# Editing a nanobody against a Psychrobacter HicB antitoxin

The target is a type II toxin-antitoxin system HicB family antitoxin from Psychrobacter.

Target sequence: MSNLYPAKFEECFTEVEHSIGPDYHISDGFVVTFRDVPEANTQGDTFIEAAEMAQDALQTAMEFYDEDNKPRPKPSAAIHGDVMIDINSEVQSD

Starting nanobody, numbered sequentially along the chain: QVQLVESGGGLVQAGGSLRLSCAASGYTISSFNMGWYRQAPGKERELVAGINRYGGFTYYADSVKGRFTISRDNAKNTVYLQMNSLKPEDTAVYYCAARERYGGGYDYWGQGTQVTVSS

Folding the sequences together gives this model.
Amino acid sequence: MSNLYPAKFEECFTEVEHSIGPDYHISDGFVVTFRDVPEANTQGDTFIEAAEMAQDALQTAMEFYDEDNKPRPKPSAAIHGDVMIDINSEVQSD
Amino acid sequence: QVQLVESGGGLVQAGGSLRLSCAASGYTISSFNMGWYRQAPGKERELVAGINRYGGFTYYADSVKGRFTISRDNAKNTVYLQMNSLKPEDTAVYYCAARERYGGGYDYWGQGTQVTVSS
């Protein structure tokens, strides 16, 4: 069974009004979605944090599918721009 | 050391509502994925609902979707299960469970609270 799921990372921006010079945008983190597991949405303040949160959400979803005696959703083929998330890596917060 | 205590169970007529609470002590629930399970006599324990440690992901068994809502309140160190439109088939002992580490199974279980739904 494949352990890699394609994820779409979308960077979010907040507009900052600037009294000197033009307004600009600052990064407001990332939203991560999985087309194969649409309920496993997540976000994080940085790319790395968002990836960790997405892995946690994906792992949690798979565990609940198993505990509910349901087949896990199968990963679709990656498309250009996808980030592959591995459910078998242990999520650590030490 | 770590304890989970369920409350809010009881006898209710079909179509009624109950709200279960799972209060934790000896740790903060903010680092745990939480789940509600139930076990009817003569049946295996089954997953009812789950919520990840961050609160953004929830899971529901098909038999309870649209009727039950799991939530968590980390400030009160408590997880809830709002049960609406109850059916006799929902009669069971309901257990709260906490899992700290992915892939290791649930680490802690409560003692359970009885829910009985009469027709």
């Amino acid at each position: 069974m494949s352990n890699l799921y394609p994820a779409k990372f979308e960077e979010c921006f907040t507009e900052v009004e600037h009294s000197i010079g033009p307004d600009y945008h600052i990064s407001d983190g990332f939203v991560v979605t999985f087309r194969d597991v649409p309920e496993a949405n997540t976000q994080g303040d940085t790319f790395i944090e968002a990836a960790e949160m997405a892995q946690d959400a994906l792992q949690t979803a798979m565990e609940f599918y198993d505990e509910d005696n349901k087949p896990r959703p199968k990963p679709s083929a990656a498309i250009h721009g996808d980030v592959m998330i591995d459910i078998n890596s242990e999520v650590q917060s030490d | 050391q770590v304890q989970l205590v369920e409350s809010g169970g009881g006898l209710v007529q079909a179509g009624g509502s109950l709200r279960l609470s799972c209060a934790a002590s000896g740790y903060t629930i903010s680092s745990f994925n939480m789940g509600w399970y139930r076990q009817a006599p003569g049946k295996e324990r089954e997953l009812v609902a789950g919520i990840n440690r961050y609160g953004g992901f929830t899971y529901y068994a098909d038999s309870v979707k649209g009727r039950f809502t799991i939530s968590r309140d980390n400030a009160k160190n408590t997880v809830y299960l709002q049960m609406n439109s109850l059916k006799p088939e929902d009669t069971a002992v309901y257990y709260c469970a906490a899992r700290e580490r992915y892939g290791g199974g649930y680490d802690y279980w409560g003692q359970g609270t009885q829910v009985t739904v009469s027709s």

All structures and binding outcomes described here are computed predictions rather than measurements.

## The CDR2 and CDR3 loops

The first step applies Gly56Ser, Arg101Lys and Tyr102Leu to the binder, and the predicted effect on binding is favorable. Ser56 brushes target Asn41, Thr42 and Met53, and Lys101 grazes target Glu63, where their predecessors make no lasting contact. Leu102 keeps the tyrosine's contact with target Gln59 but not Glu63. No single edit can be credited, and all three enter the reference, the best design so far.

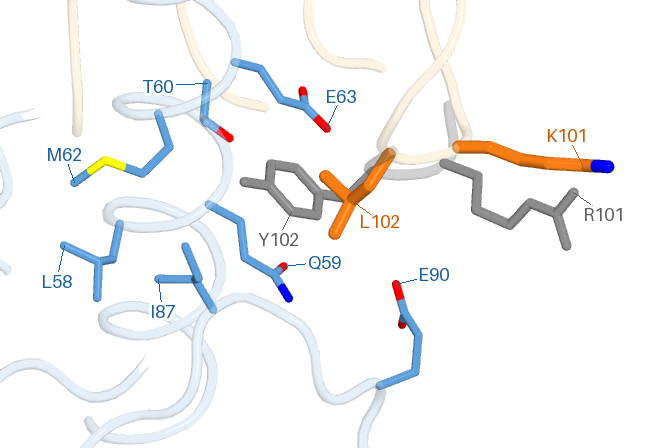
Tyr102Leu and Arg101Lys near target Gln59, Thr60 and Glu63, with old side chains gray, new ones orange and target residues blue. Throughout, dashed lines are the polar contacts of just the one model drawn; the text goes by what most predictions agree on, which may be fewer bonds.

With Tyr54Leu and Tyr59Asn, the complex is predicted to form far less readily. In the reference, binder Tyr54 rests against target Met53 and Asp56, while binder Tyr59 lies against target Phe64, Tyr65 and Asp68 and hydrogen-bonds to the last. The variant cannot be placed reliably, so lost aromatic packing is only a likely cause. Neither edit is kept.

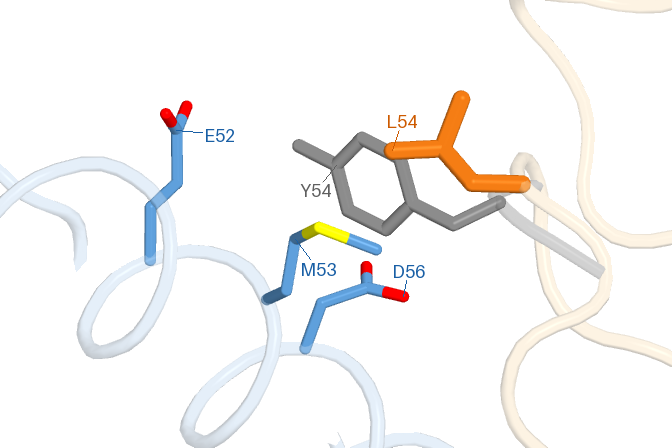
Tyr54Leu overlaid on the reference pose, beside target Glu52, Met53 and Asp56.

After Asn52Tyr and Leu102Ile, the binder is expected to gain affinity over the reference. Like the asparagine, Tyr52 hydrogen-bonds to target Asp56 and touches Thr60, but it also reaches the backbone of target Met53 and Ala57 with hydrogen bonds. Ile102 extends its contact from target Gln59 to Asp56 and Glu63. Either edit may help by covering more of this helix, and both are carried forward.

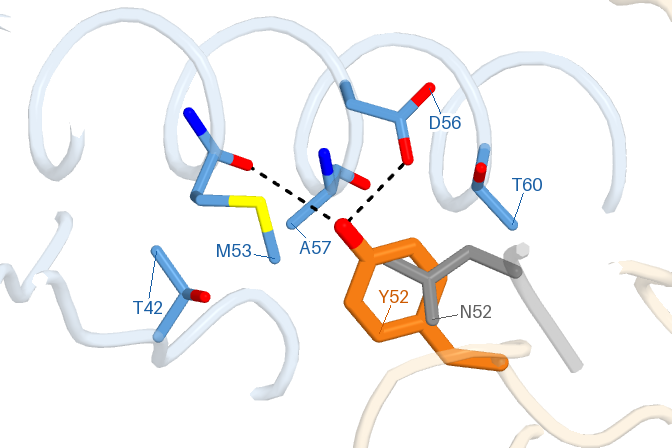
Asn52Tyr among target Met53, Asp56, Ala57 and Thr60.

In the variant with Arg53Tyr, Tyr59Asp and Tyr106Leu, modelled binding is far weaker than in the reference, which stands. No dependable pose emerges. Binder Arg53 only grazes target Asp56 beforehand, whereas binder Tyr59 and Tyr106 hydrogen-bond to target Asp68 and Glu67, respectively. Asp59 would put a negative charge beside target Asp68, one plausible cause among several.

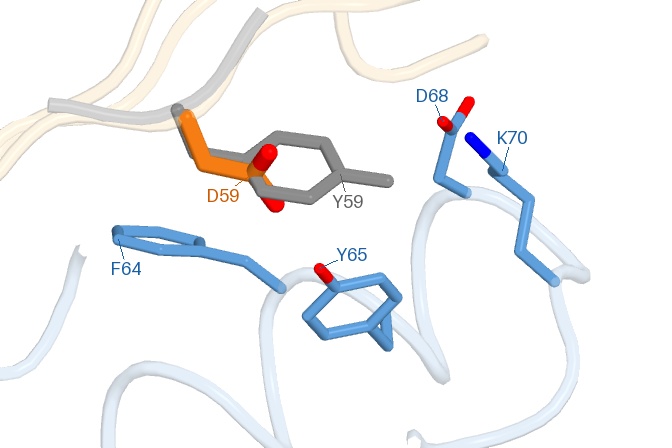
Tyr59Asp overlaid on the reference pose, near target Phe64, Tyr65, Asp68 and Lys70.

## Around target Thr60 and Phe64

Gly50Ile and Phe57Val are evaluated together, and the prediction is strongly unfavorable. Binder Phe57 normally sits among target Glu39, Ala40, Thr60, Ala61 and Phe64, with binder Gly50 just touching that phenylalanine. Valine may underfill the site and isoleucine may crowd it, but the variant has no trustworthy pose to show either. Both edits are dropped.

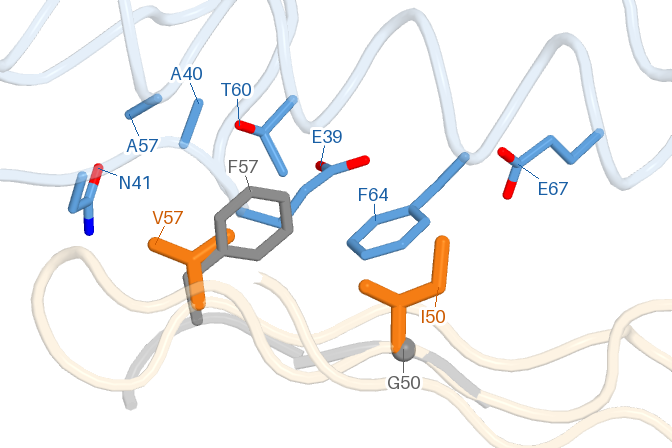
Phe57Val and Gly50Ile overlaid on the reference pose, near target Glu39, Ala40, Thr60 and Phe64.

With Phe57Leu alone, the complex is computed to form much less readily, and the edit is not kept. The binder finds no settled position. In this background, which includes binder Tyr52, leucine apparently cannot replace the ring lodged between target Glu39 and Phe64.

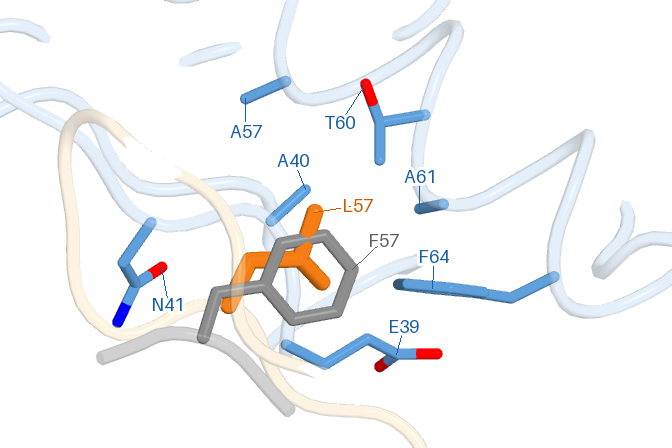
Phe57Leu among target Glu39, Ala40, Thr60, Ala61 and Phe64.

After Tyr52Leu, the binder shows a large predicted loss of affinity, so the reference is unchanged. The pose becomes uncertain. A leucine side chain cannot make the tyrosine's hydrogen bonds to target Asp56 and the nearby backbone. Since asparagine also serves here, the missing polar group probably matters more than size.

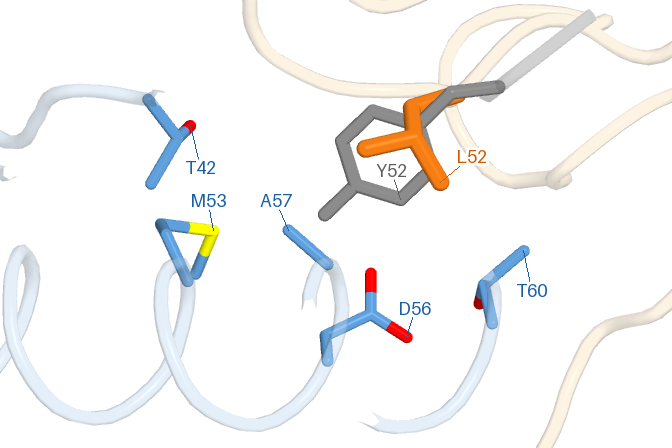
Tyr52Leu beside target Met53, Asp56, Ala57 and Thr60.

In the variant combining Tyr52Asn and Phe57Leu, predicted binding is stronger than in the reference, and both edits are adopted. Asn52 retains only the contact with target Thr60, while Leu57 nestles among target Glu39, Ala40, Ala57, Ala61 and Phe64. Binder Tyr54 regains target Asp56, and binder Ser56 hydrogen-bonds to target Thr42. Leu57 thus fares very differently with Asn52 than with Tyr52, perhaps because the smaller neighbor lets the loop settle differently.

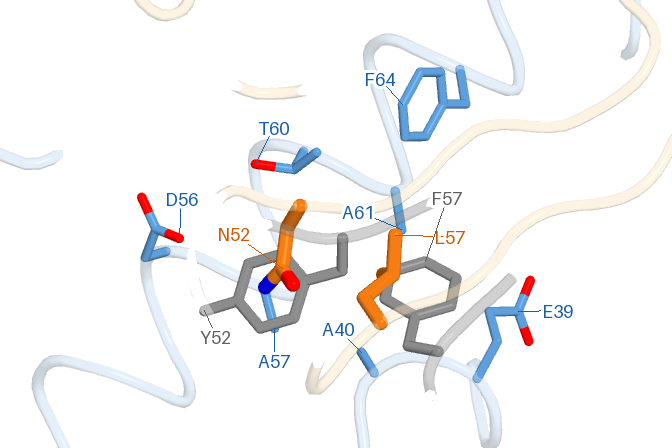
Phe57Leu and Tyr52Asn with target Glu39, Asp56, Ala57, Thr60 and Phe64.

For Gly50Leu with Tyr106Asn, the computed effect is strongly unfavorable, and neither edit is retained. No reliable complex is obtained. Leucine adds bulk where glycine skims target Phe64, and asparagine replaces a tyrosine that leans on and hydrogen-bonds to target Glu67. Either could be responsible.

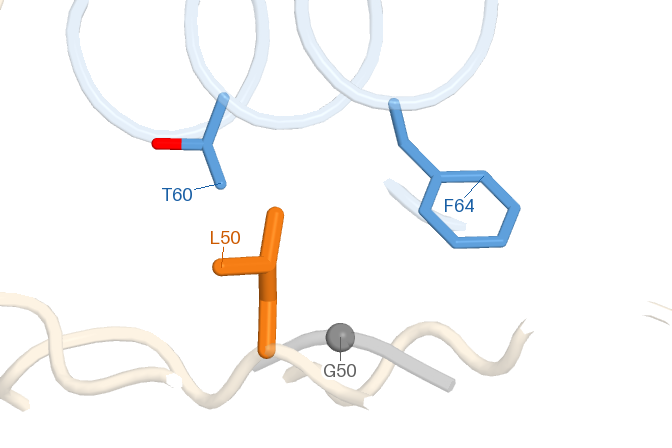
Gly50Leu next to target Thr60 and Phe64.

With Leu57Tyr and Arg99Asn, the complex is expected to form far less readily, and the reference stays. Tyr57 occupies much the same site as leucine, although binder Ser56 loses its hydrogen bond to target Thr42. Asn99 makes no lasting contact, whereas arginine forms salt bridges with target Glu63 and Glu67. The lost charge pairing is a likely contributor, but this step does not isolate it.

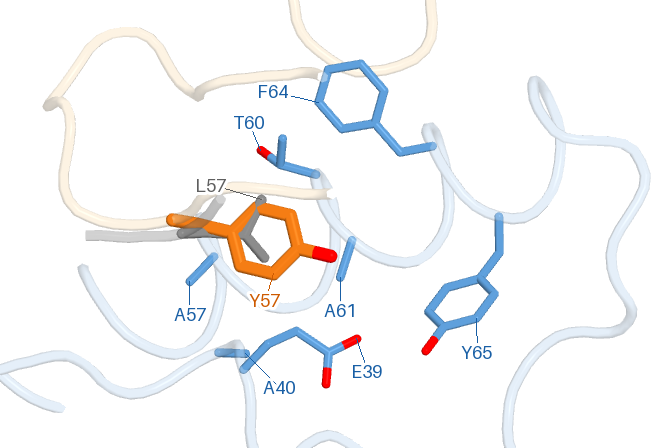
Leu57Tyr among target Glu39, Ala40, Thr60, Ala61 and Phe64.

## CDR1 and CDR3 along the acidic helix

After Asn33Ser, the binder is predicted to gain affinity, and the variant becomes the reference. Both side chains touch target Thr60 only lightly, so the local contact does not explain the gain. The benefit may be indirect, as binder Asn52 now hydrogen-bonds to target Asp56 and binder Leu57 reaches target Thr60.

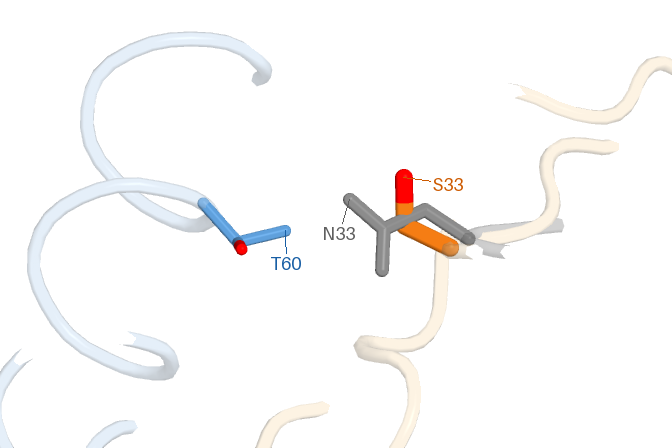
Asn33Ser beside target Thr60.

In the Arg99Asn variant, computed binding is far weaker than in the reference, and the edit is discarded. Arginine lies along target Glu63 and pairs with the charges of target Glu63 and Glu67. With asparagine the binder has no well-defined pose, plausibly because this short, neutral side chain supplies neither the packing nor the charge.

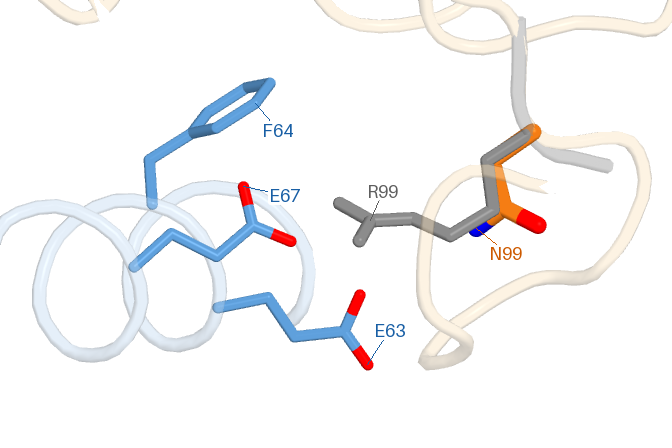
Arg99Asn overlaid on the reference pose, near target Glu63, Phe64 and Glu67.

Ile102His is evaluated next, and the prediction is favorable. Isoleucine offers only nonpolar contact with target Gln59 and Glu63. Histidine hydrogen-bonds to target Asp56, Gln59 and Glu63 and fits against these and Thr60. A ring that can both donate and accept hydrogen bonds appears well suited to this polar face, and His102 joins the reference.

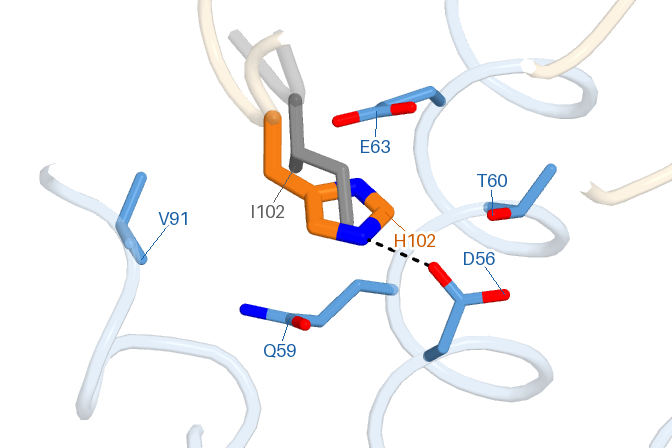
Ile102His among target Asp56, Gln59, Thr60 and Glu63.

## The CDR2 face and binder position 99

With Gly50Glu, the modelled complex forms much less readily, and glycine is retained. The binder adopts a different pose. Where glycine lightly meets target Phe64, glutamate contacts and hydrogen-bonds to target Thr46 and the Ile48 backbone. These contacts probably reflect displacement from an acidic site that accommodates the added bulk or negative charge poorly.

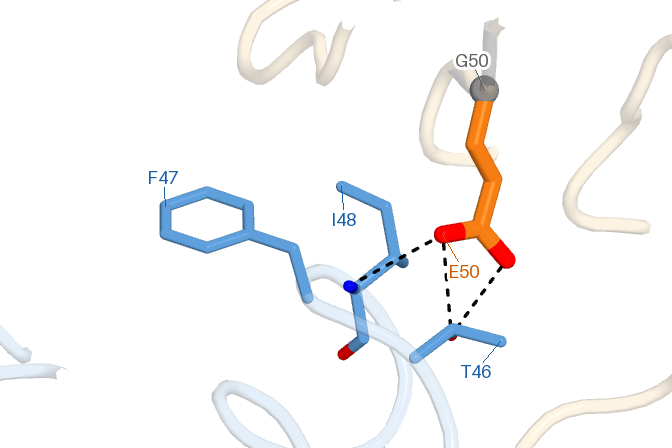
Gly50Glu near target Thr46, Phe47 and Ile48, with the reference binder overlaid on the variant's pose.

After Arg53Tyr, Tyr54Gln and Ser56Thr, expected affinity falls far below that of the reference, which is kept. The variant lacks a credible pose. The edits remove a salt bridge to target Asp56, take a ring away from target Met53 and Asp56, and enlarge a side chain near target Thr42. Their effects cannot be separated.

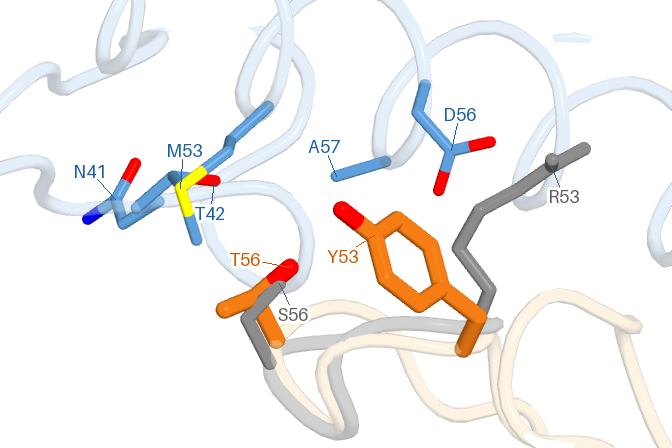
Arg53Tyr and Ser56Thr overlaid on the reference pose, near target Thr42, Met53 and Asp56.

In the variant with Gly50Tyr and Arg99Asn, predicted binding is much weaker, and both edits are set aside. The binder cannot be positioned with confidence. Arg99Asn, which gives up the salt bridges to target Glu63 and Glu67, is already damaging alone, so any extra cost of a bulky ring beside target Phe64 is unknown.

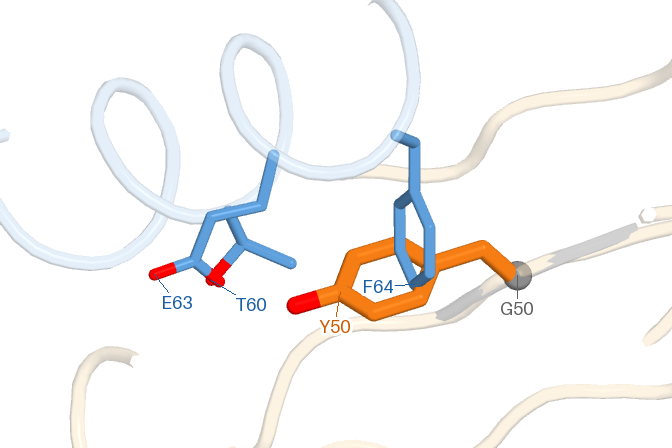
Gly50Tyr overlaid on the reference pose, beside target Thr60, Glu63 and Phe64.

For Ser56His with Arg99Met, the predicted effect is about neutral, and the reference is not replaced. In place of serine's light contacts, His56 hydrogen-bonds to target Thr42 and presses against Thr42, Met53 and Ala57. Met99 still lies along target Glu63 but forms no salt bridges, and the hydrogen bonds from binder His102 to target Gln59 and binder Tyr106 to target Glu67 disappear. Histidine may offset these losses, or methionine's length may preserve enough of arginine's role.

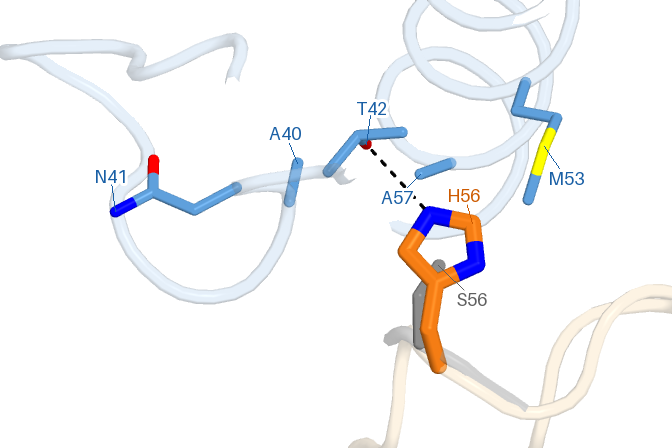
Ser56His among target Asn41, Thr42, Met53 and Ala57.

With Leu57Lys, the complex is predicted to form far less readily, and leucine stays. Leucine sits among target Glu39, Ala57, Thr60, Ala61 and Phe64, whereas the lysine variant has no dependable placement. Burying a charge in this largely nonpolar site probably costs more than the nearby glutamate can repay.

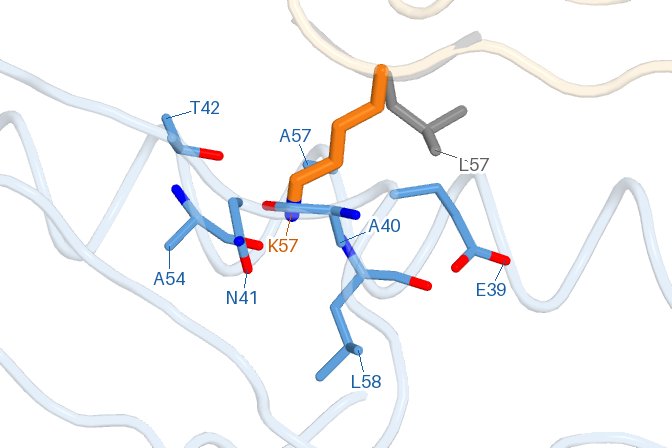
Leu57Lys overlaid on the reference pose, near target Glu39, Ala40, Thr42 and Ala57.

After Tyr54Ser, the binder shows a large computed loss of affinity, and the edit is rejected. Serine holds neither of the ring's contacts with target Met53 and Asp56. Binder Leu57 also loses target Thr60, and binder His102 its hydrogen bond to target Gln59, suggesting that the tyrosine helps seat the wider interface.

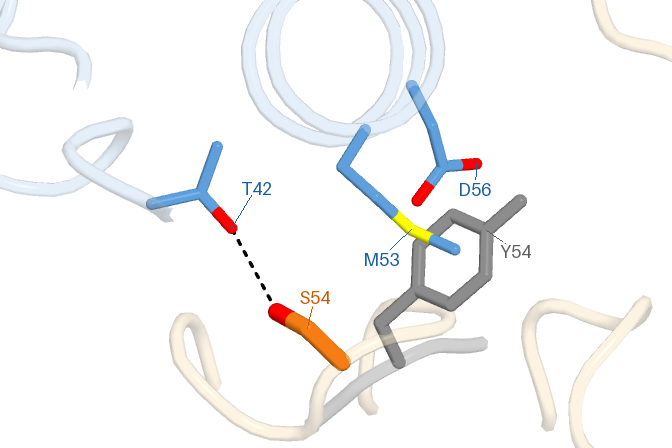
Tyr54Ser beside target Thr42, Met53 and Asp56.

## The whole interface

The best design carries Asn33Ser, Gly56Ser, Phe57Leu, Arg101Lys and Tyr102His. It is predicted to bind far better than the starting nanobody, with a confidently modelled interface.

Final sequence: QVQLVESGGGLVQAGGSLRLSCAASGYTISSFSMGWYRQAPGKERELVAGINRYGSLTYYADSVKGRFTISRDNAKNTVYLQMNSLKPEDTAVYYCAAREKHGGGYDYWGQGTQVTVSS

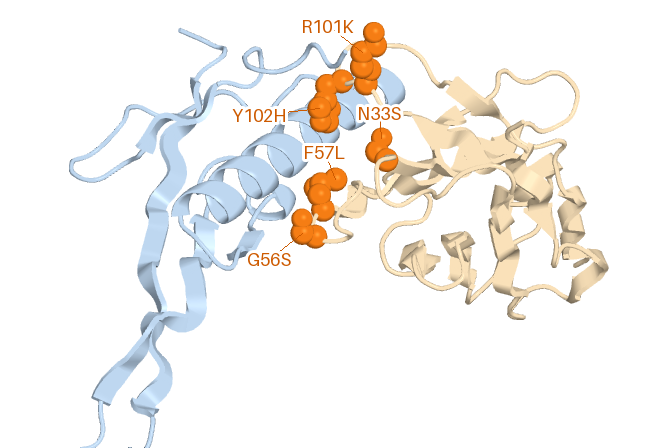
The final complex, with the target pale blue, the binder pale orange and side chains that differ from the start as orange spheres.

The predictions favor a binder that covers the target helix from Met53 to Asp68, combining nonpolar packing with polar partners for its acidic residues. Binder position 57 calls for a sizeable hydrophobic side chain, with leucine favored alongside Asn52 but not Tyr52. Position 52 prefers a hydrogen-bonding residue, position 54 a tyrosine over target Met53 and Asp56, and position 33 serine over asparagine. In CDR3, the favored choices are histidine at 102 and a long side chain at 99, where arginine pairs with target Glu63 and Glu67. Methionine there is tolerated in combination with His56.

Binder Arg53, Tyr59 and Tyr106 engage target Asp56, Asp68 and Glu67, respectively, and appear worth keeping, although none is edited alone. The predictions disfavor lysine at binder position 57, leucine at 52, and short polar side chains at 54 or 99. They also favor leaving binder Gly50 alone, since every variant with a larger residue there fares far worse, though only glutamate is tested by itself.